Engineer: Which surface of the target does the binder cover? The target is a heavy metal transport/detoxification protein from Ectothiorhodospiraceae, or possibly one domain of it.

Target sequence: METVRIRIEGMSCAHCEASVREALESLPGVERVVSVSAEDDEAAVEGRPDPAMVAQRLEELGFTGMVTDD

Starting minibinder, 92 residues: HPSSPGSVRVSLEARRRGDQLVAELRLSYRGRRFSMYLFFPIKSEEEERRYRRRIEEVEPELVRVAEEYVRKHGLKEFLRWARRRIKEVVLQ

Analyst: It covers a helix running through target Pro51 to Glu59, the strand from Thr64 to Asp69, and nearby charged residues. The binder's third strand pairs with that strand, backbone hydrogen bonds joining binder Arg33 to target Asp69 and binder Ser35 to target Val67. All structures and outcomes here are computed, with each effect judged by comparing modelled interfaces, and nothing is measured.

Engineer: The starting design is our running best. What does F34E do? Binder Phe34, on the third strand, grazes target Arg7, Val67 and Thr68.

Analyst: It is predicted to be damaging, and the binder has no reliable placement. Despite the nearby target arginine, a carboxylate probably suits this spot less than a nonpolar group.

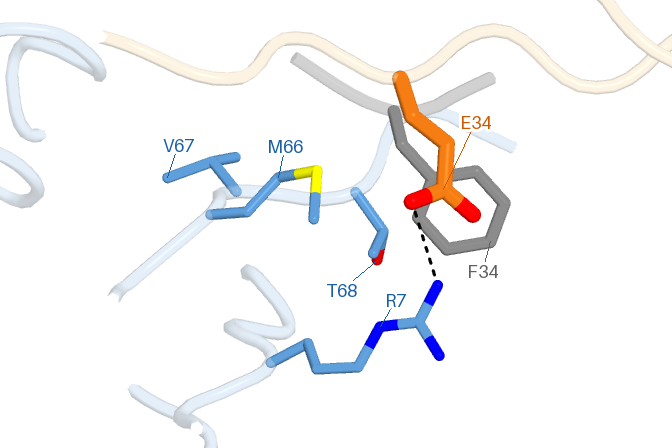
F34E beside target Arg7, Met66, Val67 and Thr68, with the old side chain gray, the new one orange and target residues blue. Throughout, dashed lines are the polar contacts of just the one model drawn; the text goes by what most predictions agree on, which may be fewer bonds.

Engineer: And F39I? Further along that strand, binder Phe39 rests against Ala55, Gln56 and Glu59 of the target helix.

Analyst: The substitution is predicted to be damaging, leaving the docking uncertain. Isoleucine is still hydrophobic, but may lack the reach and flat face to cover this stretch.

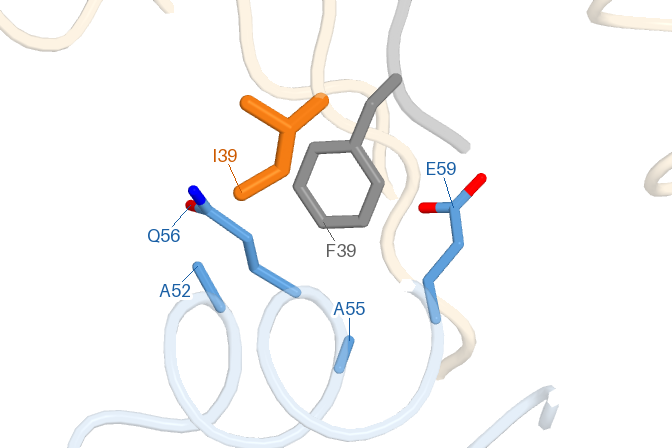
F39I with target Ala55, Gln56 and Glu59.

Engineer: What about R15I/R17I/R32K? Binder Arg17, on the first strand, forms a salt bridge with target Asp50. Binder Arg15 has no consistent contact, and Arg32 brushes target Thr68.

Analyst: Together they are predicted to be damaging, with no dependable arrangement of the chains. Losing the salt bridge is a plausible cause, but none of the three is isolated.

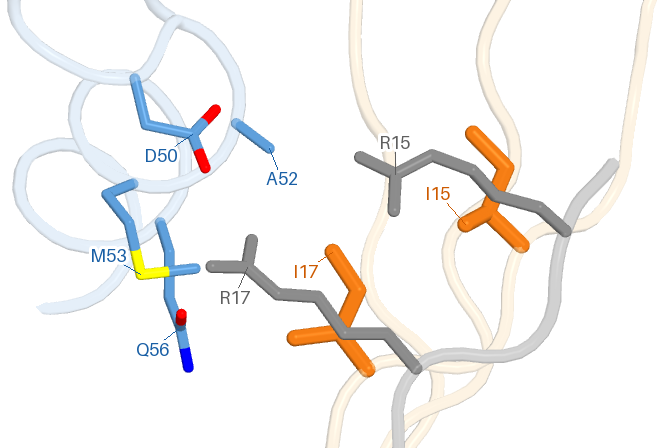
R15I and R17I near target Asp50, Ala52, Met53 and Gln56.

Engineer: Consider F34V/S35L/F39H. Binder Phe34 lightly touches target Arg7, Val67 and Thr68, Ser35 pairs with target Val67, and Phe39 lies on the target helix.

Analyst: This set is predicted to be damaging, and the complex is unresolved. Leucine can still make backbone hydrogen bonds, so broken pairing cannot be assumed. Any of the three could contribute.

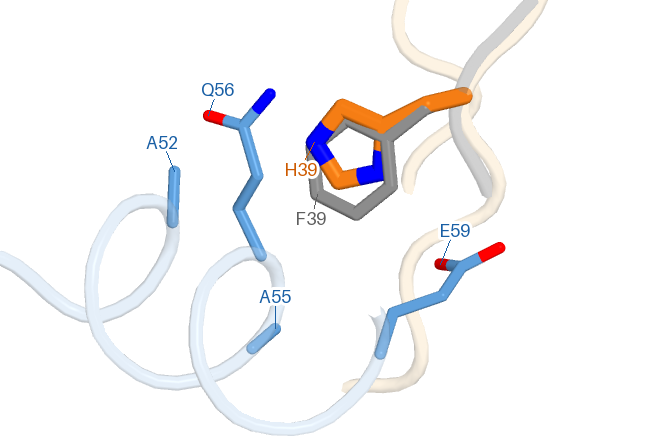
F39H near target Ala55, Gln56 and Glu59, with the variant overlaid on the earlier design's pose.

Engineer: How does R83D fare? Arg83, on the binder's second helix, forms a salt bridge with target Glu59, and both hydrogen-bonds to and leans against target Thr64.

Analyst: Aspartate there is predicted to be damaging, and no clear binding mode emerges. It is probably too short to reach Thr64, and its charge would repel Glu59.

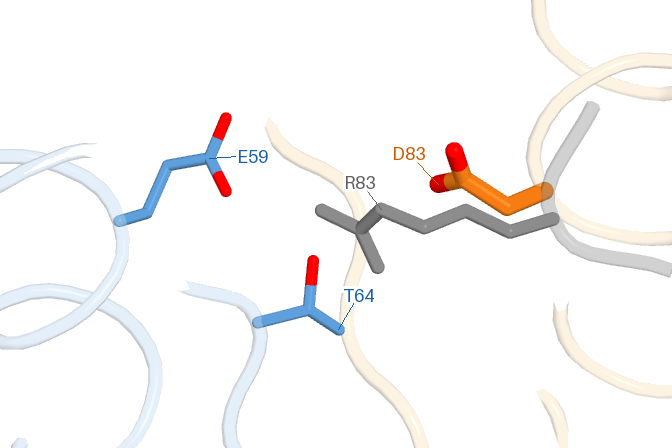
R83D with target Glu59 and Thr64.

Engineer: What of V8I? Binder Val8 sits in a loop, with no regular target contact.

Analyst: It is predicted to be tolerated, about level with the running best, which stays. Ile8 is also clear of the target, so the extra carbon likely matters little.

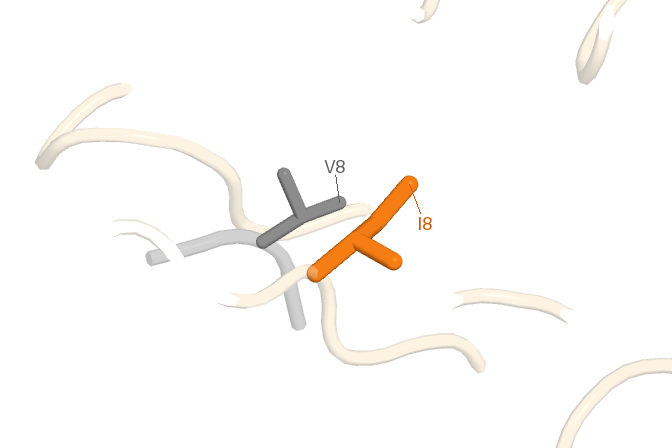
V8I, with no target residue close enough to draw.

Engineer: And R80E? Binder Arg80, on the second helix, makes a salt bridge with target Glu9.

Analyst: The reversal is predicted to be damaging, and the binder's position becomes doubtful. Two carboxylates would face each other, presumably turning attraction into repulsion.

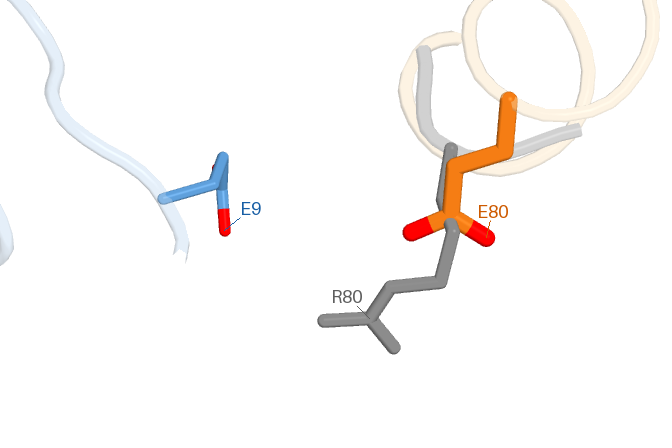
R80E with target Glu9.

Engineer: What does F39H do alone, replacing the binder ring that lies on target Ala55, Gln56 and Glu59?

Analyst: On its own it is predicted to be damaging, with no trustworthy placement. Histidine is flat but smaller and more polar, probably a poor cover for Ala55. This substitution could therefore account for the result of F34V/S35L/F39H, leaving the other two unjudged.

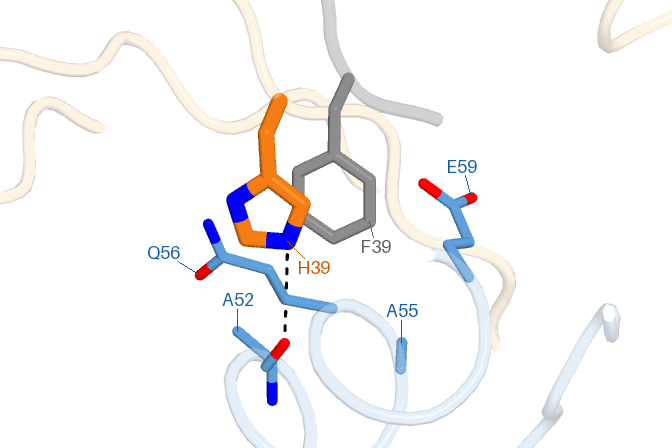
F39H with target Ala55, Gln56 and Glu59.

Engineer: And F39L, at the same contact between binder Phe39 and the target helix?

Analyst: Leucine is also predicted to be damaging, and the docking is unsettled. With the isoleucine and histidine results, this suggests the site needs a side chain that is large, flat and nonpolar all at once.

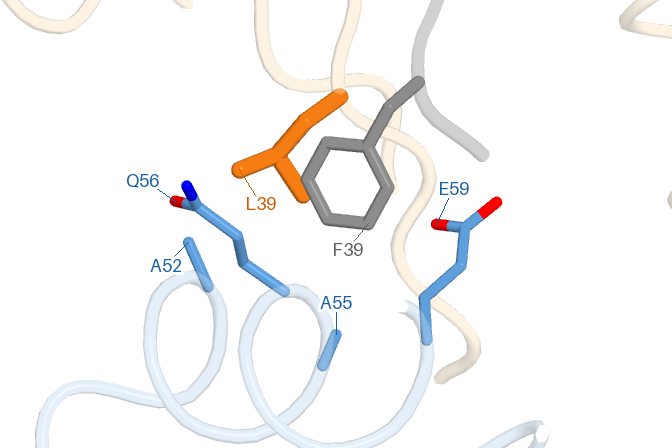
F39L with target Ala55, Gln56 and Glu59.

Engineer: What happens with K76G? Binder Lys76, on the second helix, forms a salt bridge with target Asp41.

Analyst: That is predicted to be damaging, giving no convincing complex. Glycine removes the charge and also tends to destabilize helices, so either effect could be responsible.

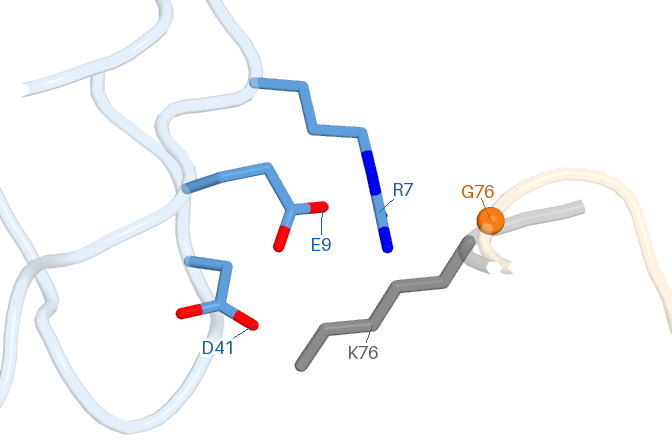
K76G near target Arg7, Glu9 and Asp41.

Engineer: How about Q20E? Gln20, on the binder's second strand, hydrogen-bonds to target Gln56.

Analyst: Though similar in shape, glutamate is predicted to be damaging, and the binder finds no definite position. It cannot donate a hydrogen bond as the amide can, and it brings negative charge toward an already acidic surface. Both may matter.

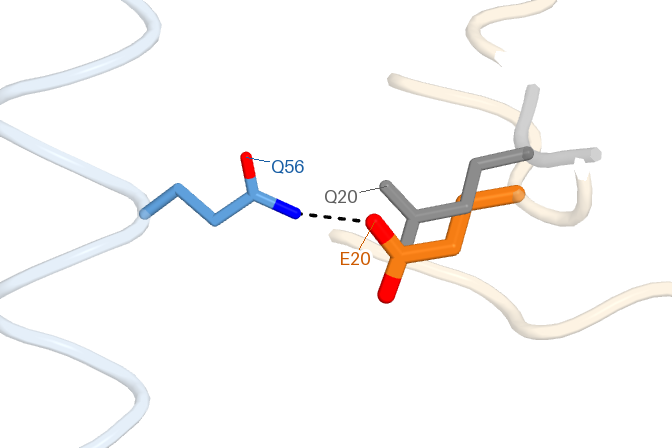
Q20E with target Gln56.

Engineer: And Y37F? Binder Tyr37, on the third strand, sits against target Pro51, Ala52 and Ala55.

Analyst: This substitution is predicted to be advantageous, and the design becomes the running best. Phe37 touches the same residues, so new contacts don't explain the gain. Proline and alanine side chains offer a hydroxyl no partner, and removing it may make the ring easier to bury.

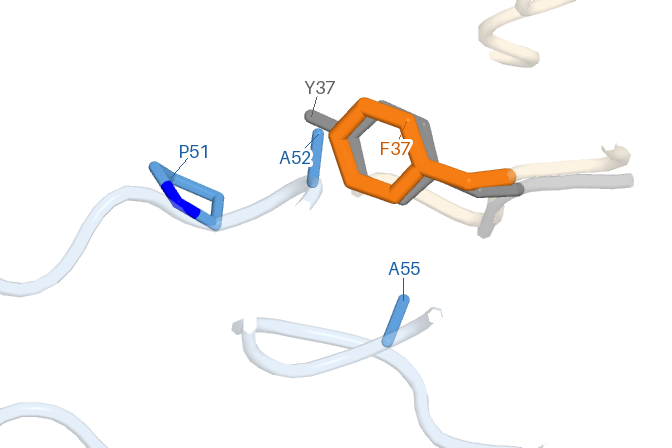
Y37F with target Pro51, Ala52 and Ala55.

Engineer: From there, what about F37Y/F39Y/L79E? Binder Phe37 covers target Pro51, Ala52 and Ala55, Phe39 now meets target Ala55 and Gln56, and Leu79, on the second helix, contacts target Met66.

Analyst: The combination is predicted to be severely damaging, with no credible docking. It undoes Y37F, adds another hydroxyl by the target helix and sets a charge against methionine. All three make nonpolar contacts more polar, a likely cause, though their shares are unknown.

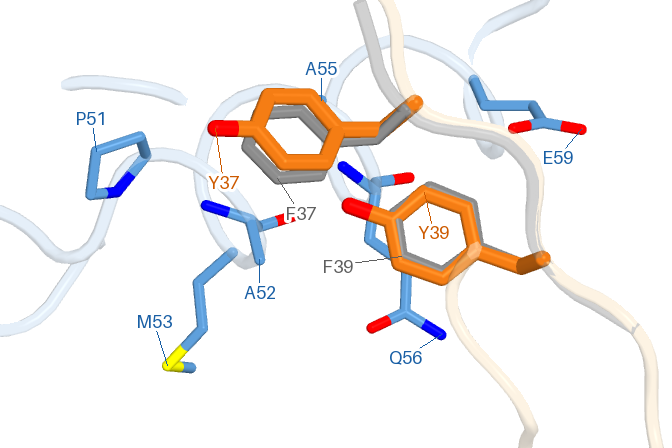
F37Y and F39Y near target Pro51, Ala52, Ala55 and Gln56, with the variant overlaid on the earlier design's pose.

Engineer: What does F34I do? In the running best, binder Phe34 presses against target Arg7 and Met66.

Analyst: It is predicted to be strongly advantageous, and joins Y37F in the new running best. Ile34 lies against target Thr68, while binder Lys76 gains a contact with target Arg7. Isoleucine is branched at its beta carbon and favors strands, so it may steady the pairing strand while staying nonpolar, as glutamate does not.

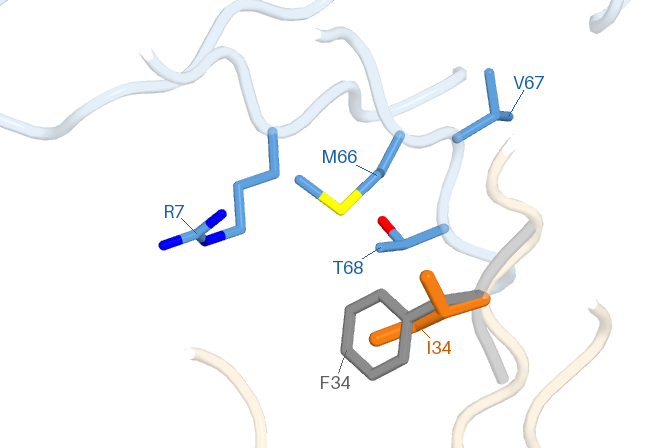
F34I with target Arg7, Met66, Val67 and Thr68.

Engineer: And Y29F? Binder Tyr29, on the second strand, has no lasting target contact.

Analyst: The change is predicted to be tolerated, with no real gain, and is not kept. Phe29 stays off the target too. Unlike at position 37, removing a hydroxyl here apparently leaves the interface unaffected.

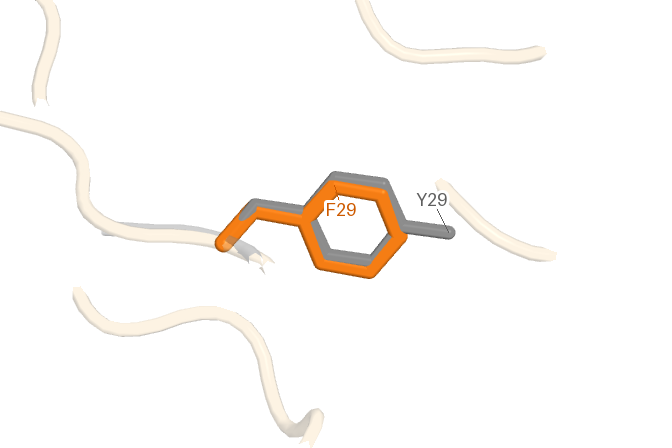
Y29F, with no target residue near enough to show.

Engineer: What about H1N? His1, in the loop at the binder's N-terminus, has no stable contact with the target.

Analyst: Asparagine is predicted to be tolerated, and the running best stands. Asn1 finds no partner either. The contact between binder Lys76 and target Arg7 disappears, suggesting it is not the main benefit of F34I.

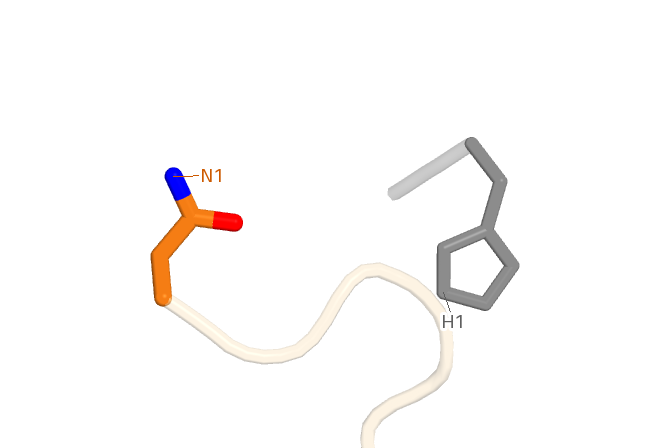
H1N, with the old binder overlaid on the new pose and no target residue close enough to draw.

Engineer: How does R15N/R17L/R80T fare? Binder Arg15 now skims target Ala52, and Arg17 pairs with target Asp50. Binder Arg80 pairs with target Glu9, close to the like charge of target Arg7.

Analyst: This design is predicted to be heavily damaging. Asn15 has no regular contact, Leu17 only grazes target Met53 and Gln56, and Thr80 scarcely reaches Glu9. Binder Lys76 also moves away from target Arg7. Losing two salt bridges probably outweighs any relief from repulsion, though the substitutions cannot be separated.

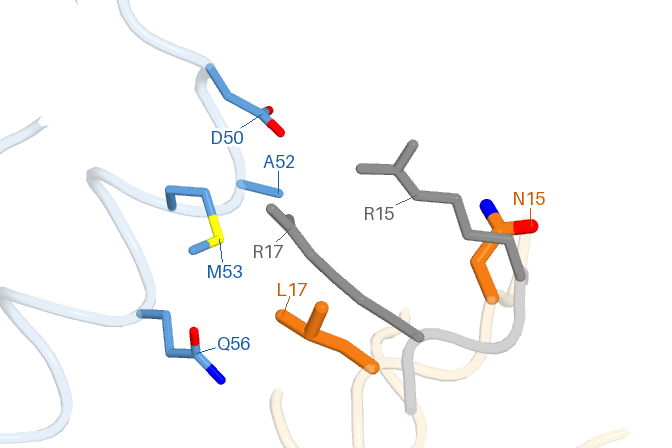
R15N and R17L near target Asp50, Ala52, Met53 and Gln56.

Engineer: And R9G/R15E/L27V? Binder Arg9 and Leu27, on the first and second strands, make no consistent target contact, while Arg15 brushes target Ala52.

Analyst: Together they are predicted to be advantageous, and all three enter the running best. None of the new residues touches the target consistently, though binder Ile34 gains contact with target Met66. The effect may be indirect, through the binder's sheet or overall charge, and no single substitution can be credited.

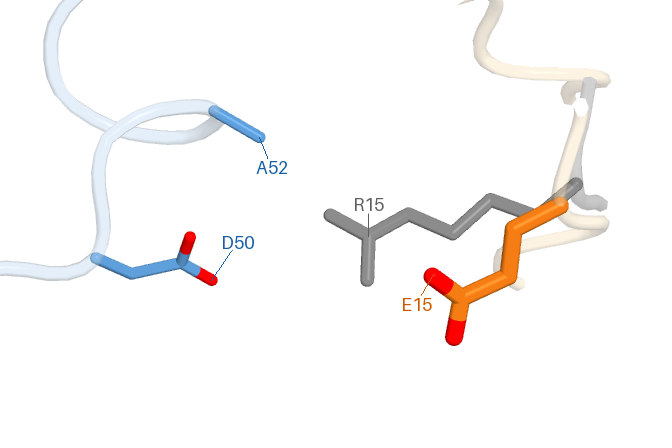
R15E near target Asp50 and Ala52.

Engineer: Which design is best overall?

Analyst: The one carrying R9G/R15E/L27V/F34I/Y37F. Its interface is modelled with confidence and is predicted to be far better than the starting one.

Final sequence: HPSSPGSVGVSLEAERRGDQLVAELRVSYRGRRISMFLFFPIKSEEEERRYRRRIEEVEPELVRVAEEYVRKHGLKEFLRWARRRIKEVVLQ

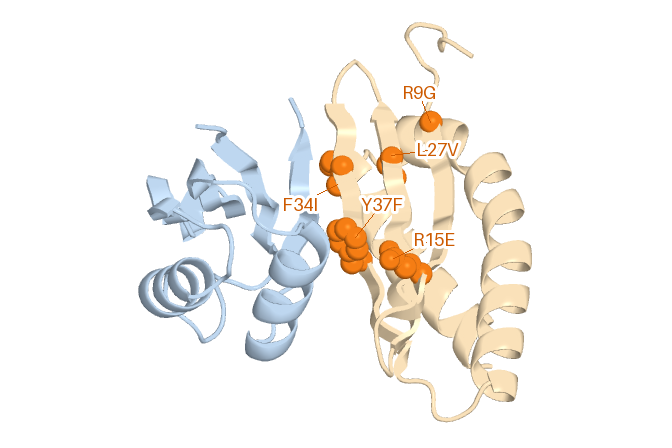
The whole final complex, with the target pale blue, the binder pale orange and side chains that differ from the start as orange spheres.

Engineer: So what does this target want from a binder?

Analyst: The predictions favor a strand that pairs with target Val67 and Asp69 through the backbone at binder positions 35 and 33, with nonpolar side chains around it. Isoleucine suits position 34, against target Met66 and Thr68, and binder Met36 and Leu79 also cover Met66. Over the target helix they favor phenylalanine twice: at 37 on Pro51, Ala52 and Ala55, and at 39 on Ala55, Gln56 and Glu59.

Around that core, they favor long positive side chains facing the target's acids: binder Arg17 to Asp50, Arg80 to Glu9 and Arg83 to Glu59. Binder Arg33 also forms a salt bridge with target Asp69 in the final model, and the neutral amide of binder Gln20 suits target Gln56. Binder Lys76 is preferred to glycine, although its starting salt bridge is absent from the final model.

They weigh against acids at binder positions 20, 34, 80 and 83, a hydroxyl on the ring at 37, and smaller or aliphatic replacements for Phe39.